# Building an antibody around an aspartate on an Evansella regulator

An aspartate sits on a short helix of our target, offering a negative charge beside strands lined with leucine, methionine and alanine. The target is a transcriptional regulator from Evansella, possibly just one domain of it, and the binder is an antibody Fv. Every structure and outcome here is computed, and none is measured in an assay.

Target: MEKFFQKAQFSGQPIMIMYLSQKGMVTKRLVSVEHINGDSILGFCHLRKAKRRFLLDNILAALPPTSIEIKEYMNVVTKSI

Starting antibody: VH: QVQLVQSGAEVKKPGSSVKVSCKASGGNFRRSEISWVRQAPGQGLEWMGWIIVNKSLTNYAQKFQGRVIITADESSNTAYMELNSLKSEDTAVYYCAKPQSSGYFFVGGSATNGFDIWGQGTMVTVSS VL: DIVLTQTPLSLPVSLGDQASISCRSSQSLDESSGYTFLHWYLQKPGQSPKLLIYKVSNRASGVPDRFSGSGSGTDFTLKISRVEAEDLGVYFCSQGEILKSTTFGAGTKLELK

This is the structural model for those sequences.
Amino acid sequence: MEKFFQKAQFSGQPIMIMYLSQKGMVTKRLVSVEHINGDSILGFCHLRKAKRRFLLDNILAALPPTSIEIKEYMNVVTKSI
Amino acid sequence: QVQLVQSGAEVKKPGSSVKVSCKASGGNFRRSEISWVRQAPGQGLEWMGWIIVNKSLTNYAQKFQGRVIITADESSNTAYMELNSLKSEDTAVYYCAKPQSSGYFFVGGSATNGFDIWGQGTMVTVSS
Amino acid sequence: DIVLTQTPLSLPVSLGDQASISCRSSQSLDESSGYTFLHWYLQKPGQSPKLLIYKVSNRASGVPDRFSGSGSGTDFTLKISRVEAEDLGVYFCSQGEILKSTTFGAGTKLELK
Repeated sequence: MEKFFQKAQFSGQPIMIMYLSQKGMVTKRLVSVEHINGDSILGFCHLRKAKRRFLLDNILAALPPTSIEIKEYMNVVTKSI
Repeated sequence: QVQLVQSGAEVKKPGSSVKVSCKASGGNFRRSEISWVRQAPGQGLEWMGWIIVNKSLTNYAQKFQGRVIITADESSNTAYMELNSLKSEDTAVYYCAKPQSSGYFFVGGSATNGFDIWGQGTMVTVSS
Repeated sequence: DIVLTQTPLSLPVSLGDQASISCRSSQSLDESSGYTFLHWYLQKPGQSPKLLIYKVSNRASGVPDRFSGSGSGTDFTLKISRVEAEDLGVYFCSQGEILKSTTFGAGTKLELK
């Protein structure tokens, strides 16, 4: 897990995560990783357009985004699916 | 190597409940997804639900919603499936299954690689 | 709900035959993420299912190269280049996306004619 996030931080490539919020909701987030701190990452959340701390223990999945997902979350091409 | 060992066969009356256990050895149980799959005699496989152990997060097949409860106990490395209001059509072998990955749903060794670890199955017979 | 339809339901063969089993989904399984979570299992009599192929075409550990998977969209195929006695049993396809439900096909029984 940590090595995947370290690669993303170093490359500057965003990652797609499925994150369990404090309210018990699972959401998809496109994240540009800035810092990795023990049990969390600090990253720019492209959905919220803000920096946010994500607890590693609450990241249920992390994978490379598709080009469609990058466009959708980064406001390049907007389509709801 | 990760292994899943299930509780023994059970005979139940209609209207009762059954609780099948699934004990994991090896791997990281806390960070596991455990699914339950059943198979009626001579029939195919039917997914019932999964649990993410350390979050107690569950997802149930619509058919079983309201009758199935999937739980886990981290202290004993054991998952449970409870099926309530039993009917004769619930007669089946019940399996627990998981991907070999010890992490959550990560690509490249995660749950997305199918179920490659299966328990031996637990026969539950519902008869009057 | 995604339905998986397997054909044929019974496939009689002679040892050494090539065998082909189809799995068709009610909805496209081509994920926008670039992954298709379509898997194949073999269940021999009296045994738990065993994973053969994951994500369309990847052989699980210890699975012989006579097994191959292919397909995209709604149409997927498992092929066995030369059937051996140990290959007899029931083959299931399955689908499941990350953090979603799993469904199975009804199965295809590979048996001696």

Numbering runs sequentially along each chain. Residues labeled heavy-chain or light-chain belong to the antibody, and all others to the target.

The aspartate is D57. At the start, heavy-chain R30 and R31 form salt bridges with it, while heavy-chain K55 lies against L20, D57 and N58. Along the strands, heavy-chain Y104 and V107 and light-chain I98 and L99 cover M18, L60 and L63. Each variant is compared with the parent, the best design so far, and its edits are kept only if it scores higher.

## Heavy-chain R30L/I52T/F106H

Heavy-chain R30 pairs with D57, heavy-chain I52 grazes L60, and heavy-chain F106 brushes A61 and A62. Predicted binding is reduced, and the variant finds no reliable pose. Removing a charge while making two greasy side chains more polar could hurt in several places.

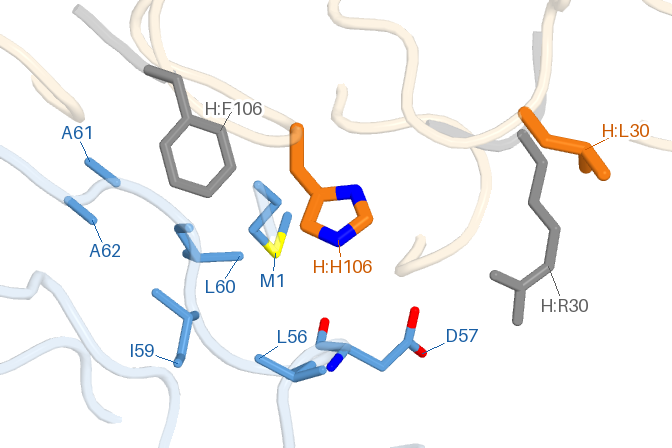
Heavy-chain F106H and R30L overlaid on the parent's pose near D57, A61 and A62, with old side chains gray, new ones orange and target residues blue. In every panel, a dashed line is a polar contact in that particular model; a bond that most other predictions lack is treated as absent in the text.

## Heavy-chain R31L and light-chain S32A/Y35F

Heavy-chain R31 also bridges to D57, while light-chain S32 and Y35 skim E69 and P64, respectively. The calculation disfavors the variant and cannot place it confidently. Leucine cannot pair with a carboxylate, a plausible cause, though the other edits may contribute.

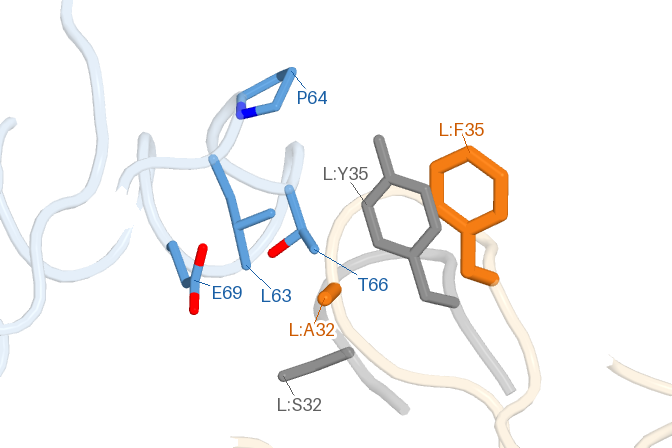
Light-chain Y35F and S32A near L63, P64 and E69.

## Light-chain S32H

Light-chain S32 only just reaches E69. With histidine, predicted binding is essentially unchanged. The ring finds no lasting partner, suggesting a peripheral position, and new CDR-H3 contacts with F4, I59 and L63 bring no net gain.

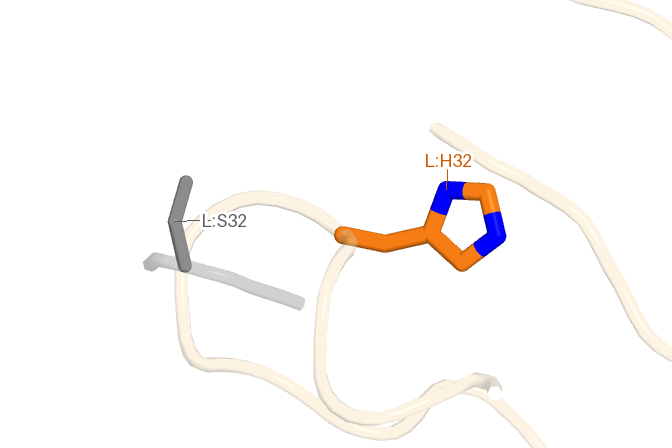
Light-chain S32H, with no target residue close enough to draw.

## Heavy-chain Y104G and light-chain S32D

Heavy-chain Y104 rests on L60, and light-chain S32 lies near E69. This variant scores below the parent, with no dependable pose. Glycine removes a large packing surface, and the new aspartate may be repelled by E69.

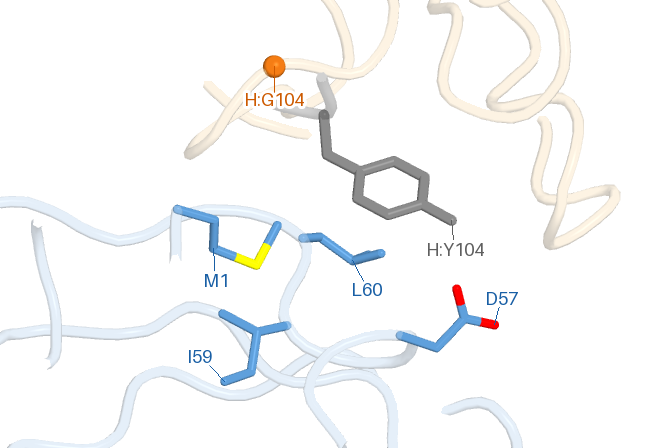
Heavy-chain Y104G overlaid on the parent's pose near I59 and L60.

## Heavy-chain R31K/F105Y/V107L

Heavy-chain R31 pairs with D57, heavy-chain F105 skims L60 through A62, and heavy-chain V107 sits against L63. The variant scores level with the parent. Lysine preserves the salt bridge, tyrosine settles on I59, and leucine has no stable contact, so gains and losses may cancel.

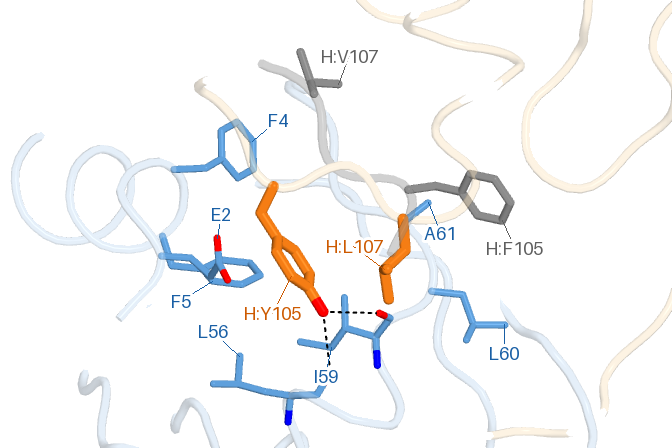
Heavy-chain F105Y and V107L near F5, I59, L60 and A61.

## Heavy-chain L57K/Y104D

Heavy-chain L57 lightly touches V26 and L60, and heavy-chain Y104 leans on L60. Predicted binding is reduced, and the pose becomes uncertain. Both edits bring charge to a hydrophobic patch, where shedding water is probably costly.

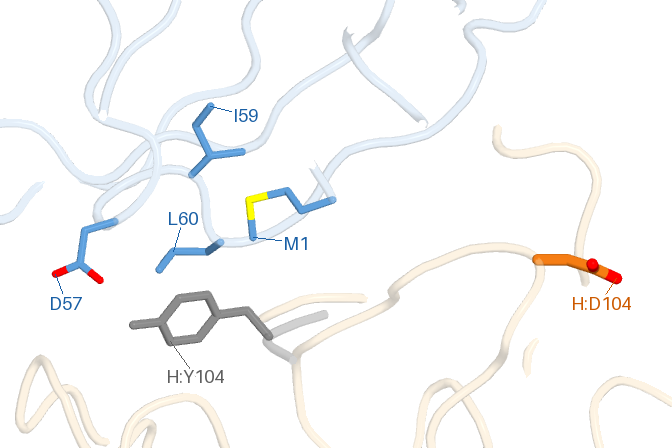
Heavy-chain Y104D overlaid on the parent's pose near D57, I59 and L60.

## Light-chain S33Y/Y35W

Light-chain S33 brushes L63, P64, T66 and E69, while light-chain Y35 grazes P64. The calculation has no real preference between variant and parent. The new tyrosine covers M18, K28 and L63, and the tryptophan also meets L63. The contacts do not explain why this extra packing earns nothing.

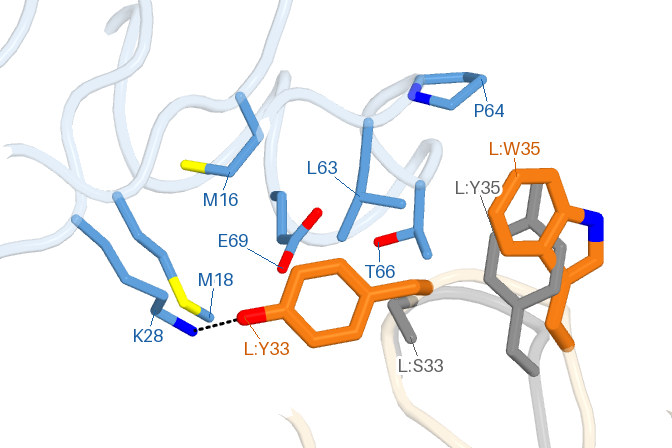
Light-chain S33Y and Y35W near M18, K28 and L63.

## Heavy-chain R30H

This edit replaces an arginine that bridges to D57. Predicted binding holds steady. Histidine hydrogen-bonds to the same aspartate, so a donor that reaches it may be enough here.

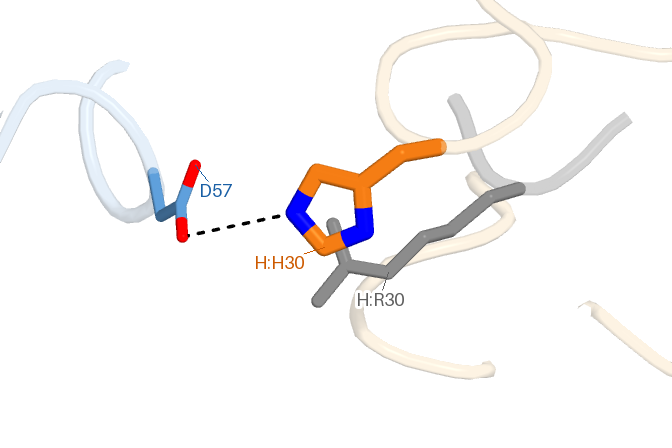
Heavy-chain R30H beside D57.

## Heavy-chain N54R

Heavy-chain N54, in CDR-H2, makes only glancing contact with D57. Predicted binding is improved, and this variant becomes the parent. Arginine lies along D57 and hydrogen-bonds to the backbone of D57 and I59, probably helped by its longer reach. Nearby, heavy-chain L57 settles onto L60, while heavy-chain K55 stops packing against N58.

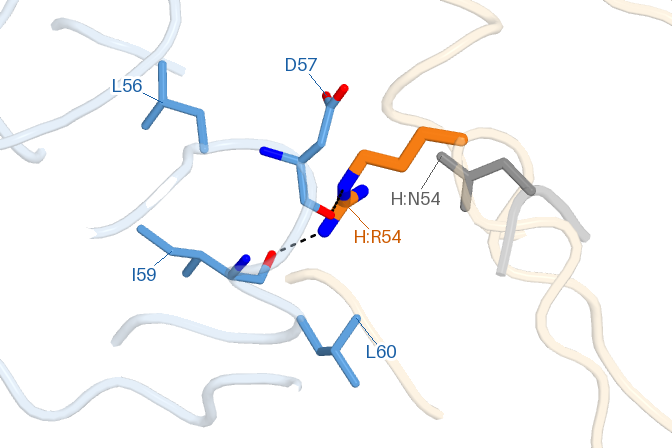
Heavy-chain N54R near D57 and I59.

## Heavy-chain F105K/G108Y and light-chain I98L

Heavy-chain F105 now shares a backbone hydrogen bond with A62, heavy-chain G108 skims L60, and light-chain I98 covers M18 and L63. The variant is disfavored by the calculation. Leucine keeps the light-chain contacts, but lysine loses hold of the target and tyrosine only brushes L60 and A61. Heavy-chain L57 also loses its packing on L60, so a disturbed heavy-chain fit seems likely.

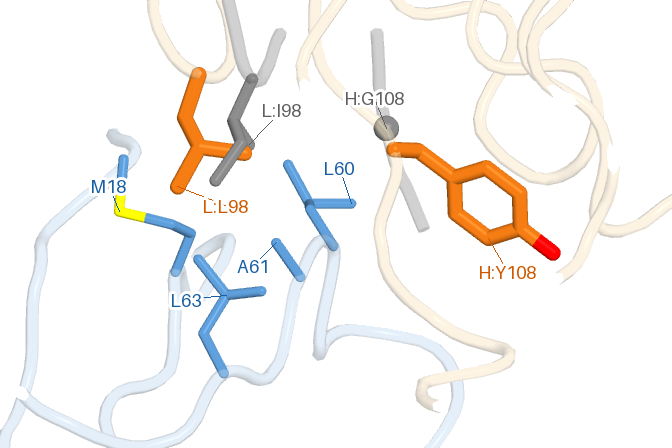
Light-chain I98L and heavy-chain G108Y near M18, L60, A61 and L63.

## Heavy-chain R54L/G103A/F105Y

Heavy-chain R54 bonds to the backbone of D57 and I59, heavy-chain F105 bonds to that of A62, and heavy-chain G103 has no regular partner. Predicted binding is reduced. Leucine still touches D57, but its side chain cannot donate hydrogen bonds. Alanine grazes F4, and tyrosine turns to I59 and the L56 backbone. The new contacts, including a salt bridge from heavy-chain R31 to D57, apparently fail to offset the losses.

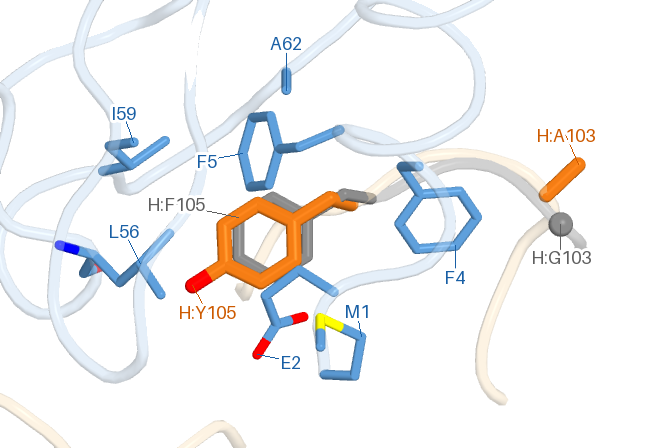
Heavy-chain F105Y and G103A near F4, L56, I59 and A62.

## Heavy-chain I52V/Y104W/F106L

Heavy-chain I52 and F106 lightly touch L60 and A62, respectively, and heavy-chain Y104 now lies on F4. The variant scores below the parent. Tryptophan spans F4 and P64, but valine falls away from L60 and leucine only skims L60 and A61. Trimming two side chains may cost more than enlarging one returns.

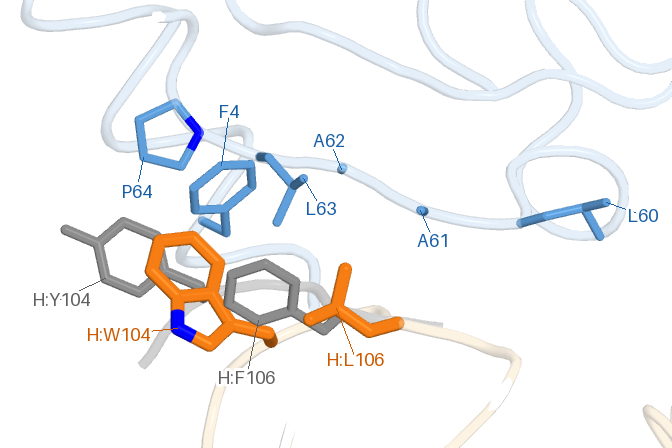
Heavy-chain Y104W and F106L near F4, L60, A61 and P64.

## Heavy-chain G114A and light-chain G34S

Heavy-chain G114 has no lasting target contact, and light-chain G34 grazes T66. The calculation favors this variant, and both edits pass into the parent. Serine nestles against P64 and hydrogen-bonds to its backbone, while alanine stays off the target. Heavy-chain I52 takes over from heavy-chain L57 against L60, and heavy-chain K55 bridges to D57. The serine is the visible explanation, but replacing either glycine might also steady a loop.

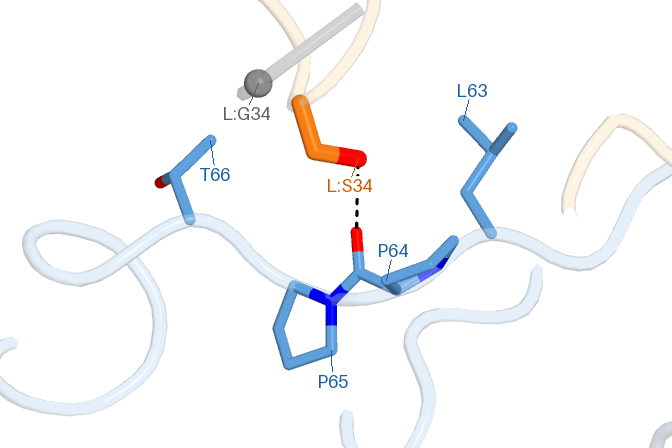
Light-chain G34S near P64 and T66.

## Heavy-chain R30N/R54N

Heavy-chain R30 pairs with D57, and heavy-chain R54 bonds to the backbone of D57 and I59. Predicted binding is about the same, so the parent keeps both arginines. Neither asparagine holds the target firmly, but neighbors appear to compensate. Heavy-chain R31 bridges to D57, heavy-chain K55 bonds to its backbone, and heavy-chain F106 bonds to the L60 backbone.

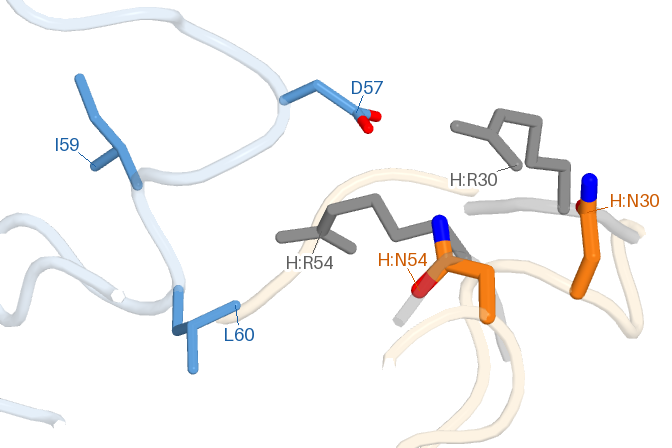
Heavy-chain R54N and R30N near D57 and I59.

## Heavy-chain L57Y/F105G/S110G

Heavy-chain L57 skims V26 and L60, heavy-chain F105 brushes L60 through L63, and heavy-chain S110 makes no consistent contact. This variant scores above the parent and replaces it, carrying all three edits forward. Tyrosine spreads across L20, V26 and L60, a good match of broad ring to hydrophobic surface. Neither glycine holds the target, yet heavy-chain V107 and light-chain L99 now reach A61. The tyrosine, a reshaped CDR-H3 or both could be responsible.

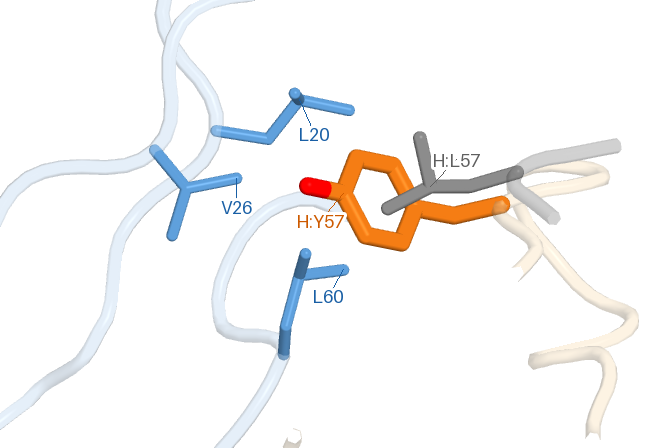
Heavy-chain L57Y near L20, V26 and L60.

## Heavy-chain F106D and light-chain Y35F/L99P

Heavy-chain F106 rests on A61 and shares a backbone hydrogen bond with A62. Light-chain Y35 covers L63 and P64, and light-chain L99 spans M18, L60 and A61. Predicted binding is sharply reduced, and the pose shifts. Phenylalanine keeps the tyrosine's contacts, but aspartate leaves the strand, proline retains only M18, and heavy-chain V107 loses F5 and A61. Disrupting the hydrophobic center is the likely cause.

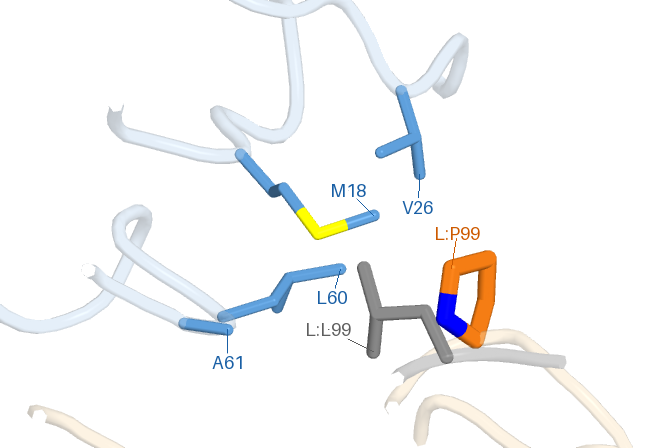
Light-chain L99P near M18, L60 and A61.

## Heavy-chain R30N

Heavy-chain R30 still forms its salt bridge with D57. The calculation disfavors asparagine here. It makes no stable contact, probably because it is too short, and new salt bridges from heavy-chain R54 and K55 do not make up the difference. The same edit was tolerated alongside heavy-chain R54N in an earlier parent, so its cost seems to depend on the surroundings.

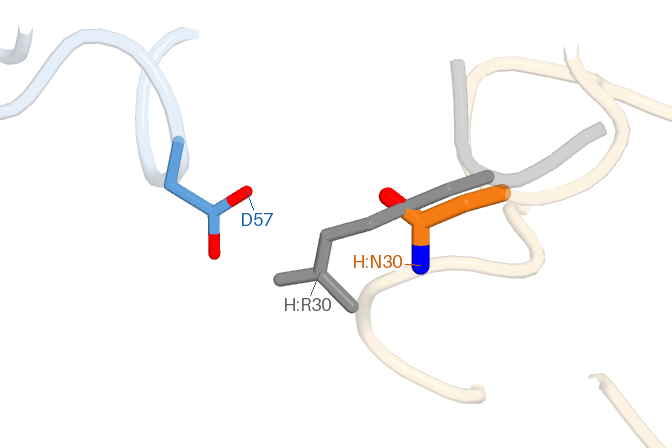
Heavy-chain R30N beside D57.

## What this target asks of a binder

The best design carries heavy-chain N54R/L57Y/F105G/S110G/G114A and light-chain G34S. Its predicted binding is far better than that of the starting antibody, and its interface is modeled with confidence.

Final antibody: VH: QVQLVQSGAEVKKPGSSVKVSCKASGGNFRRSEISWVRQAPGQGLEWMGWIIVRKSYTNYAQKFQGRVIITADESSNTAYMELNSLKSEDTAVYYCAKPQSSGYGFVGGGATNAFDIWGQGTMVTVSS VL: DIVLTQTPLSLPVSLGDQASISCRSSQSLDESSSYTFLHWYLQKPGQSPKLLIYKVSNRASGVPDRFSGSGSGTDFTLKISRVEAEDLGVYFCSQGEILKSTTFGAGTKLELK

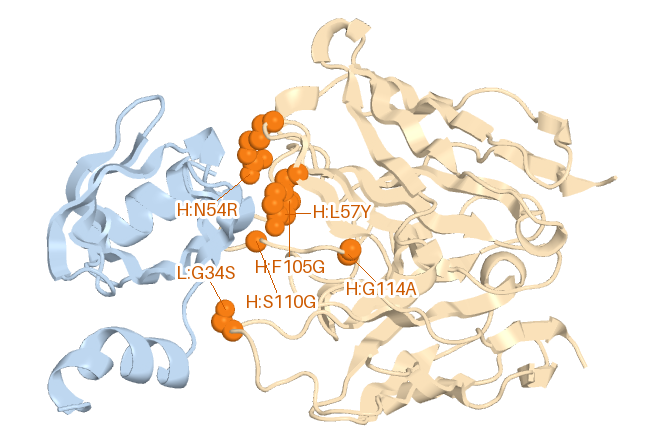
The final complex, with the target pale blue, the antibody pale orange and side chains that differ from the start as orange spheres.

Around D57 and N58, the predictions favor long, positive hydrogen-bond donors: heavy-chain R30, R54 and K55. They can sometimes cover for one another, and histidine is tolerated at heavy-chain position 30.

Over the strands, they favor hydrophobic side chains. Heavy-chain Y57 covers L20, V26 and L60, heavy-chain I52 adds to L60, and light-chain L99 spans M18, L60 and A61. In CDR-H3, heavy-chain F106 and V107 meet A61, heavy-chain Y104 and V107 reach M1, and the backbones of heavy-chain F106 and G108 bond to A62. At P64, the favored arrangement is small, polar light-chain S34 beside aromatic light-chain Y35.

The predictions argue against leucine in place of the arginines around D57, charge on the hydrophobic patch, and loss of bulk at heavy-chain Y104 and F106 or light-chain L99, though all these lessons come from combined edits. Bulk alone is not rewarded either: larger rings at light-chain positions 33 and 35 add contacts without improving predicted binding.